Changing a minibinder against a DUF192 domain-containing protein

The target is a DUF192 domain-containing protein from Flavobacteriaceae.

Target sequence: MKRILISGVLLAFLFASEGCKDKQESKVLTREVVFTKEGEVSLKKAANDSLLAQFNIEIADDAYQIETGLMYRTSMNDDQGMLFFLNEERIQSFYMKNTEIPLDIIFINSDKKVVNIHKNAKPFDQTSLFSEGPAIYVLEVNAGLTDLWELQPGDKVDWNH

Starting binder: MIMQEKADKLMSAIESMSPEERRELRRIFRELVEDDREFLTEEQYSMIKAALAILKKFEEENQ

The predicted pose of the binder on its target:
């Protein structure tokens, strides 16, 4: 560890690992939540606007939807995703609490450009997955798809709804 | 799904620093990313990159 002239309490906190020891079995859900198409998203290469993918999305745009997301869902089709509209462009943090579907999590800035991607986020993992720059949208898709599409930071995301 | 507790704590911690402390932290974190990347977990790397983005924002605002 590099020598720090900064408060030791702060640095210990920043490097503390969160335990992922608690996977609580939740009760059986009374009704399965079904994907509802609310819009479409297009992904394009920054360099030449080549279309990488186009698919259907659900939208999370209120506090409950943003906190819940794809929690408790058992599956999602490869032509489906969830687009989150966050309240403030800033460093964001997401996790996989109560989330059974393995996901690629895509952070997007106000220019509708990919900031970074957390690939293959593991079901039920409560470790924090940060945006690596200010972000105000998040797109979640099945794990592996961003590699298939060759999606990279700087690529363009667009949608209608 | 969103969980802002860690992002909030990171922002708050950096906000509480002096300009000198922020410059030193930025120097140290840049060295970790550039020279020691192979020793970082993905979570550590992600957090350090987020911290660097926050530190850059403060530098821009202080000009």
């Amino acid at each position: 560890m590099k020598r720090i002239l900064i408060s030791g309490v702060l640095l210990a906190f920043l490097f503390a690992s969160e335990g992922c020891k608690d996977k609580q079995e939740s009760k059986v859900l009374t009704r399965e939540v079904v994907f509802t198409k609310e819009g479409e998203v297009s992904l394009k290469k920054a360099a030449n606007d080549s279309l990488l993918a186009q698919f259907n999305i659900e939208i999370a745009d209120d506090a409950y939807q943003i906190e819940t997301g794809l929690m408790y869902r058992t599956s999602m089709n490869d032509d489906q995703g969830m687009l989150f509209f966050l309240n403030e462009e800033r460093i964001q943090s997401f996790y996989m609490k109560n989330t059974e579907i393995p996901l690629d999590i895509i952070f997007i800035n106000s220019d509708k450009k990919v900031v970074n991607i957390h690939k293959n986020a593991k079901p039920f993992d409560q470790t924090s997955l940060f945006s690596e720059g200010p972000a105000i949208y998040v797109l979640e898709v099945n794990a592996g798809l961003t590699d298939l599409w060759e999606l990279q930071p700087g690529d363009k995301v667009d949608w209608n709804h | 799904m969103i969980m802002q507790e860690k992002a909030d704590k990171l922002m708050s911690a950096i906000e509480s620093m002096s300009p000198e402390e922020r410059r030193e932290l930025r120097r140290i974190f840049r060295e970790l990313v550039e020279d020691d990347r192979e020793f970082l977990t993905e979570e550590q790397y992600s957090m350090i990159k987020a911290a660097l983005a926050i530190l850059k924002k403060f530098e821009e605002e202080n000009q």

All structures and binding changes described here are computational predictions, not measurements.

The first variant makes the binder changes M3D and Q4N. M3 pairs its backbone with target S93 and rests on Y95, while Q4 hydrogen-bonds to target Q92 and S93. The pair is predicted to boost binding and becomes the baseline, the design that further changes build on. D3 keeps the pairing and lies against target F94 and Y95, but N4 makes little contact, so the gain has no obvious structural cause.

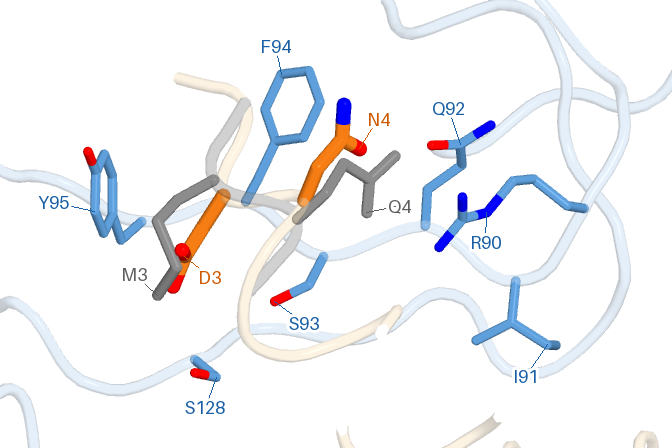
M3D and Q4N near target Q92, S93 and Y95, with old side chains gray, new ones orange and target residues blue. Here and below, any dashes link polar atoms that lie close in one sampled model; only those that persist from model to model count as bonds in the text.

M1P and I2V alter the binder's short N-terminal strand. M1 nestles among target residues including M71, F84, Y95 and E140, and I2 touches target I66 and F94. Predicted binding hardly moves, so the baseline stays. P1 reaches fewer residues, while V2 adds a backbone hydrogen bond to target I66, and these effects may cancel.

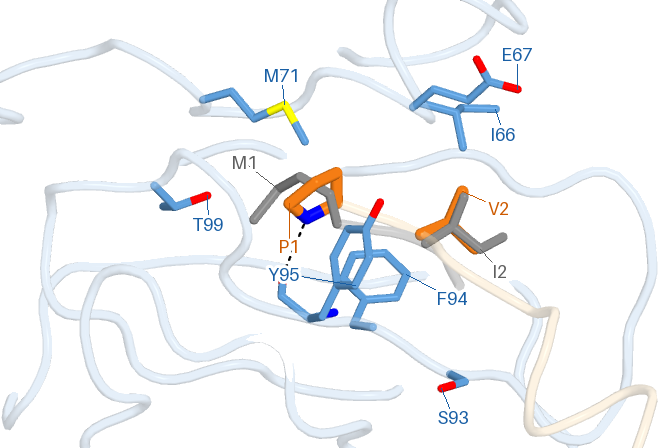
M1P and I2V beside target I66, M71, F94 and Y95.

K9E reverses a charge in the binder's first helix, where K9 only grazes target F13. This change is predicted to boost binding and is kept. E9 settles against F13, and binder I48 gains contact with target L14. Closer packing or the negative charge may help, although no salt bridge appears.

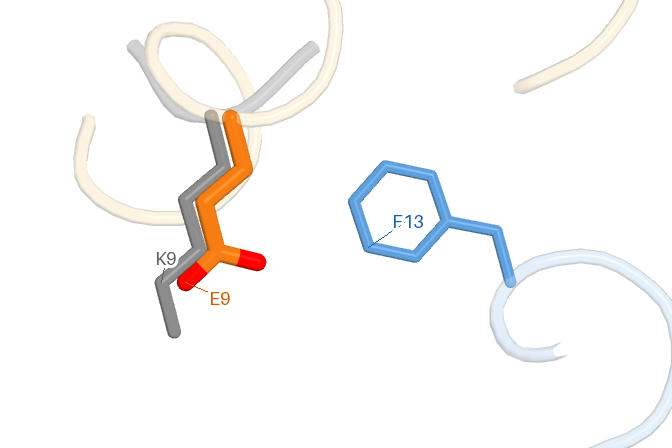
K9E next to target F13.

D3M and N4Y replace the aspartate paired with target S93 and the asparagine that brushes target Q92 and S93. They are predicted to diminish binding sharply and are dropped. M3 preserves the pairing, while Y4 only skims target I66 and N87. The bulky ring may suit this loop poorly, but the contacts do not explain so large a loss.

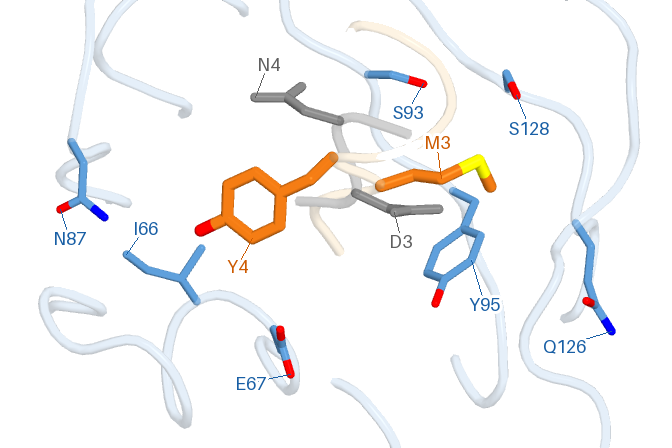
D3M and N4Y with target I66, N87, S93 and Y95.

A7I enlarges a first-helix residue lying loosely against target R90 to S93 and F130, and Y45H replaces a third-helix residue just touching target E132. This variant is predicted to diminish binding greatly, and the baseline stands. I7 presses on target I91 and F130, which lose contact with binder A50 and L10 respectively, while H45 has no stable partner. The branched isoleucine may crowd out its neighbors.

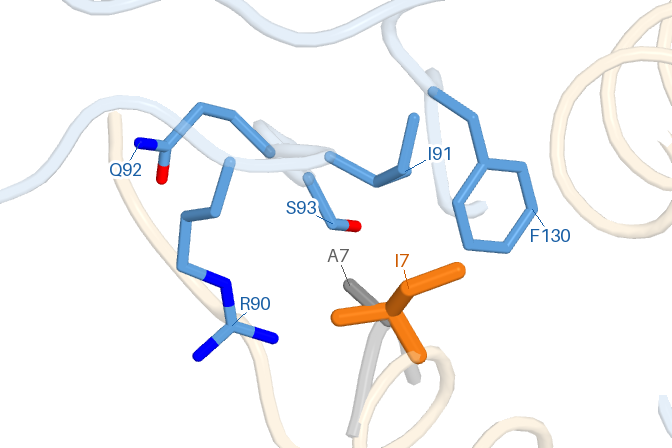
A7I facing target I91, S93 and F130.

I2L and R27K are conservative swaps. I2 leans on target I66 and F94, whereas R27, in the second helix, makes no lasting target contact. Binding is predicted to stay about level, and neither is adopted. L2 touches the same residues and bonds to the I66 backbone, suggesting that several aliphatic shapes fit here.

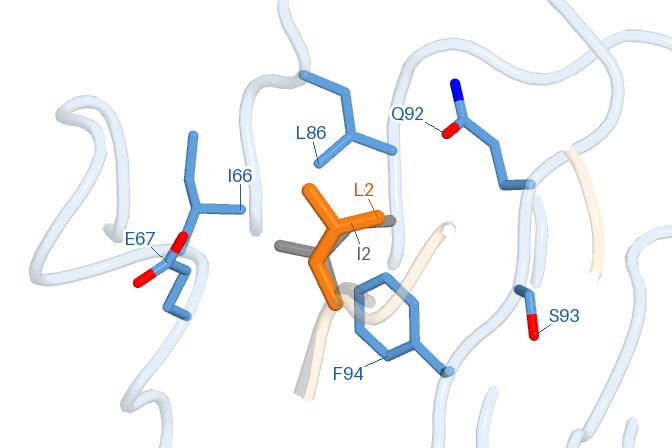
I2L against target I66 and F94.

E9I comes with K49R, at binder positions touching target F13 and E132 respectively. Together they are predicted to diminish binding, so both are set aside. I9 still meets F13, and R49 forms a salt bridge with E132, but binder L10 loses target F130. A new salt bridge need not improve a design, and here losing the glutamate may outweigh it.

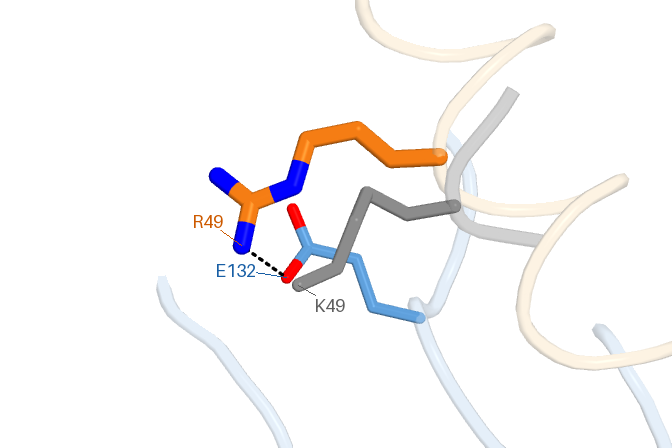
K49R beside target E132.

E9W replaces the same glutamate on target F13, and R27M changes a residue without a steady partner. The combination is predicted to diminish binding and is discarded. W9 covers target F13 and L14, but binder L10 and M47 lose F13, and L10 also loses F130. Glutamate has now fared better than lysine and both hydrophobic variants, hinting that charge matters more than bulk at position 9.

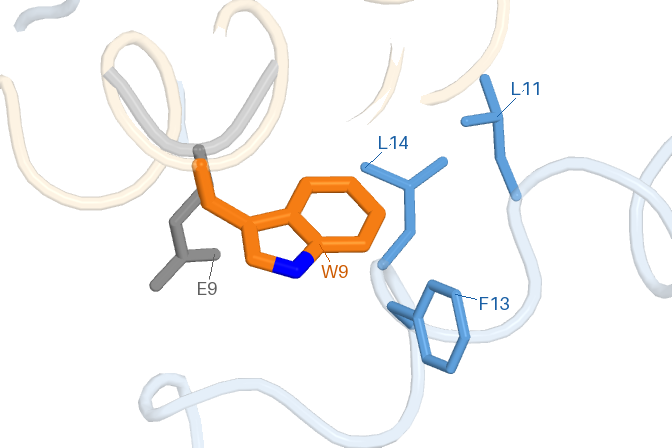
E9W near target L11, F13 and L14.

M1P returns, this time with K6R. M1 sits among target residues including M71, F84 and E140, and K6 touches target S128 from the first helix. These changes are predicted to boost binding, and both join the baseline. P1 retains the backbone bond to target Y95, R6 adds target F13, and binder I2 gains target E67 and L86. Arginine's reach may help, though neither change is tested alone.

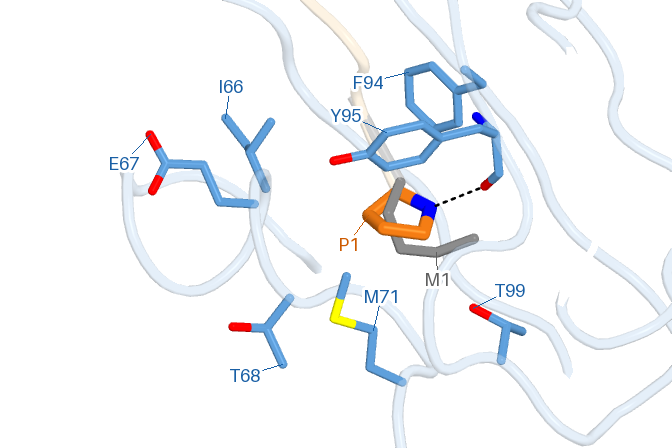
M1P among target E67, T68, M71 and Y95.

P1G and I2E change the strand where P1 touches target E67, T68, M71 and Y95, and I2 touches target I66, E67, L86 and F94. The variant is predicted to diminish binding steeply and is rejected. Both backbone bonds survive, but G1 offers no packing and E2 keeps only I66 and F94. Added flexibility and a charge on a nonpolar surface are plausible costs.

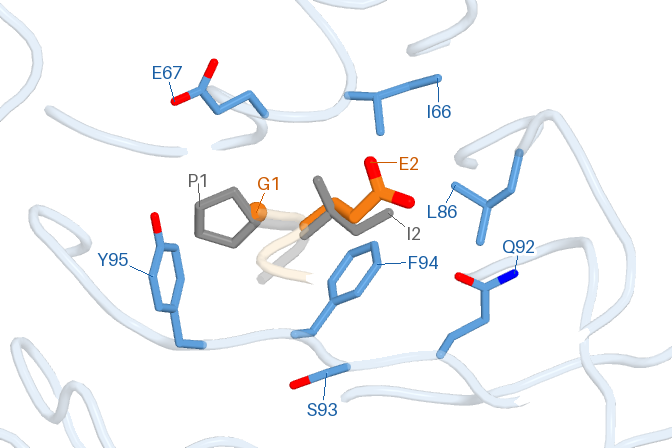
P1G and I2E with target I66, L86, F94 and Y95.

P1R replaces the proline beside target M71 and Y95, while A50P replaces a third-helix alanine on target I91 and F130. This pair is predicted to diminish binding severely and is not kept. R1 gains a salt bridge to target E140 and P50 retains both partners, but binder I2 loses its backbone bond and L10 leaves target F130. Proline lacks the amide hydrogen a helix needs, so distortion is a likely contributor.

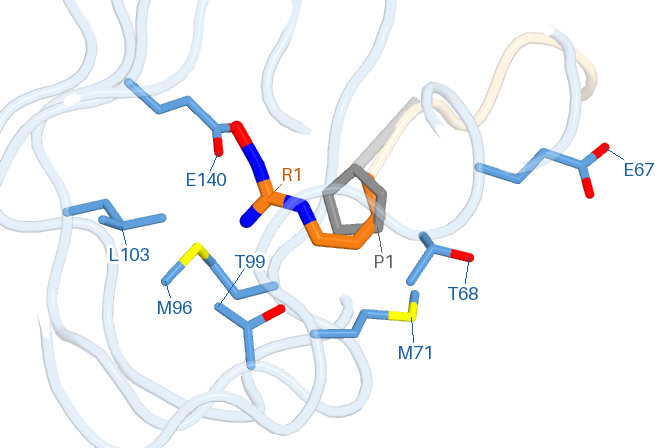
P1R near target M71, T99 and E140.

P1S changes the N-terminal proline again, and Y45H changes a tyrosine now resting on target E132. They are predicted to diminish binding, leaving the baseline in place. S1 hydrogen-bonds to target E67 and H45 to E132, yet binder I2 and S46 each lose a hydrogen bond. Serine also packs less than proline, so the new bonds probably fail to repay the losses.

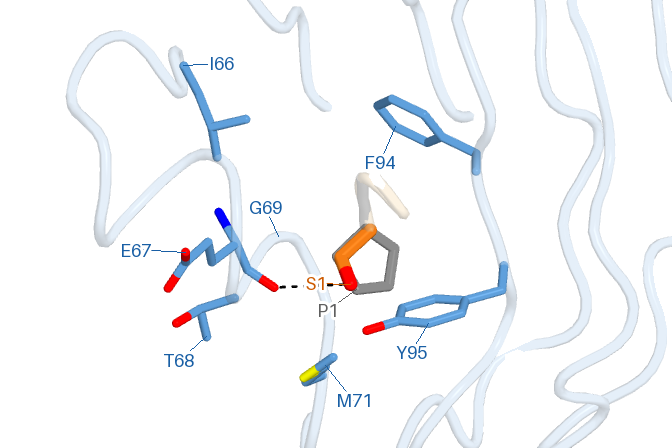
P1S beside target E67, M71 and Y95.

E21R and E43Q remove two binder acids, one barely reaching target L5 and the other lying on target T127. Predicted binding is essentially unchanged, and neither change is retained. R21 remains peripheral and Q43 adds target L129, suggesting that neither negative charge is critical.

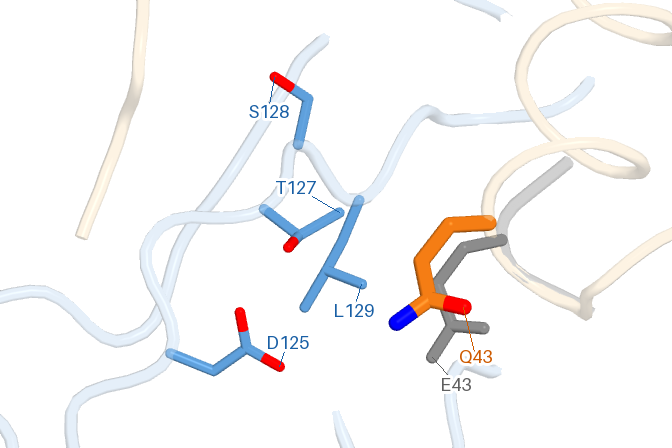
E43Q next to target T127 and L129.

D3P alone replaces a residue that pairs with target S93, touches F94 and Y95, and hydrogen-bonds to S128. It is predicted to leave binding much the same, so D3 stays. Proline cannot donate a backbone hydrogen bond, and P3 instead rests on target I66 and F94, while binder P1 moves to target M96, L103 and I105. The strand seems to slide into a comparably good position.

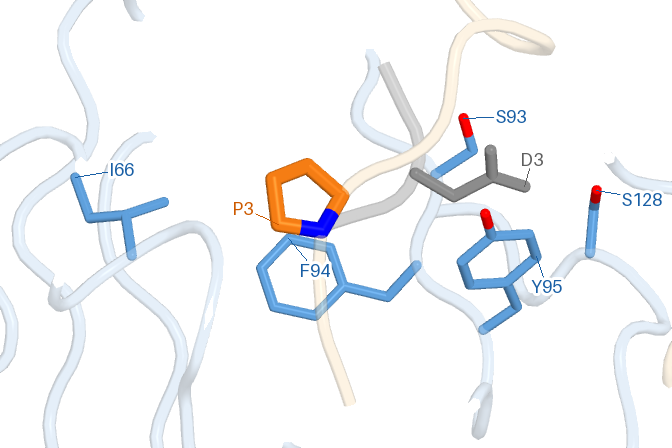
D3P with target I66, S93, F94 and Y95.

L10D changes a first-helix leucine lying against target F13 and F130, and S46R changes a third-helix serine hydrogen-bonded to target E132. The two are predicted to diminish binding greatly, and neither is carried forward. This variant cannot be placed reliably on the target, so its contacts are unknown. Aspartate may be costly to bury against two aromatic rings, and arginine may be too large for the serine's space.

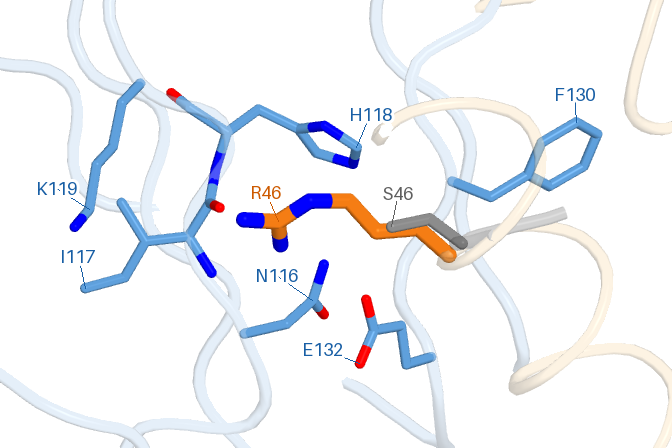
S46R near target H118, F130 and E132, with the variant laid onto the baseline's pose.

P1N is then combined with D3P, changing the residues paired with target Y95 and S93. This variant is predicted to boost binding and becomes the baseline. N1 hydrogen-bonds to target L70, Y95, T99 and E140, binder I2 now pairs with target Y95, and P3 again lies on target I66 and F94. Since D3P alone is neutral, asparagine makes the difference in this setting, probably by satisfying polar groups that the shifted strand reaches.

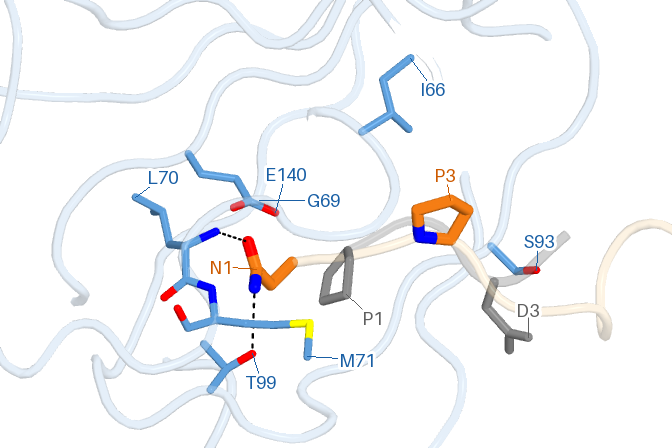
P1N and D3P among target I66, L70, T99 and E140.

N1M and N4T replace the asparagine in that network and the one now bonded to target S93 and S128. They are predicted to diminish binding strongly, and both asparagines stay. M1 touches target F94, I105, V138 and E140 without hydrogen bonds, and T4 holds S93 but loses S128. Nonpolar packing apparently cannot replace the polar contacts in this arrangement.

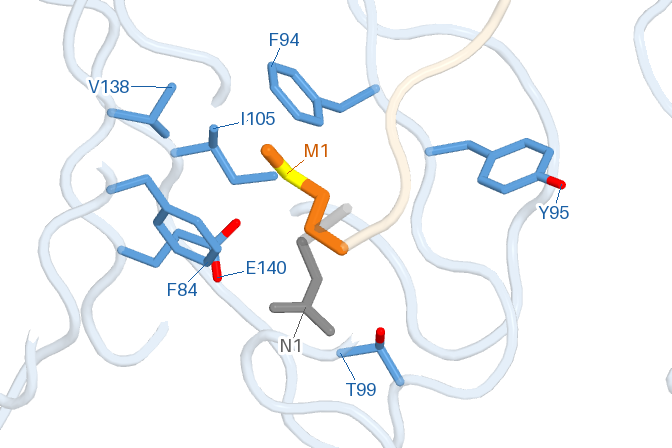
N1M among target F94, I105, V138 and E140.

The best design carries M1N, M3P, Q4N, K6R and K9E. Together these changes are predicted to boost binding greatly over the start, and the interface is modelled with confidence.

Final binder: NIPNERADELMSAIESMSPEERRELRRIFRELVEDDREFLTEEQYSMIKAALAILKKFEEENQ

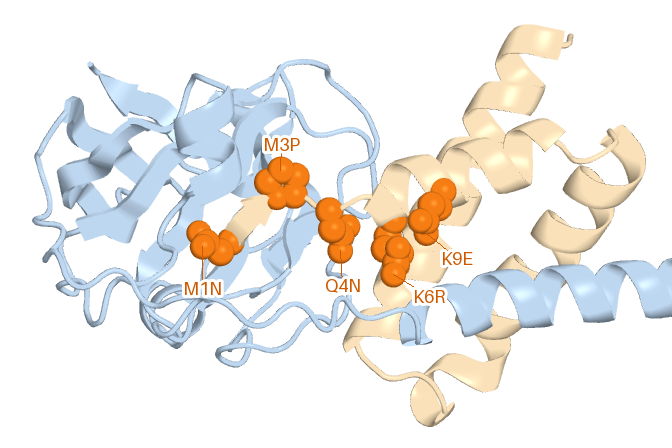
The final complex, with the target pale blue, the binder pale orange and the side chains that differ from the start as orange spheres.

For this target, the predictions favor a binder whose N-terminal residues pair with the backbone of target S93 and Y95. Asparagine suits position 1 when proline occupies position 3, position 2 accepts several aliphatic side chains, and asparagine at position 4 links target S93 and S128. In the first helix, the favored design has arginine at position 6 and glutamate at position 9, while binder D8, never varied, forms a salt bridge with target R90.

Around target I91 and F130, the predictions favor keeping small alanines at binder positions 7 and 50 and leucine at position 10, with serine at position 46 facing target E132. They argue against charge at positions 2 and 10, extra bulk at 4, 7 and 46, hydrophobic residues at 9 and proline within the third helix, although each warning rests on paired changes. An added salt bridge or hydrogen bond seems to count for little when neighboring contacts are lost.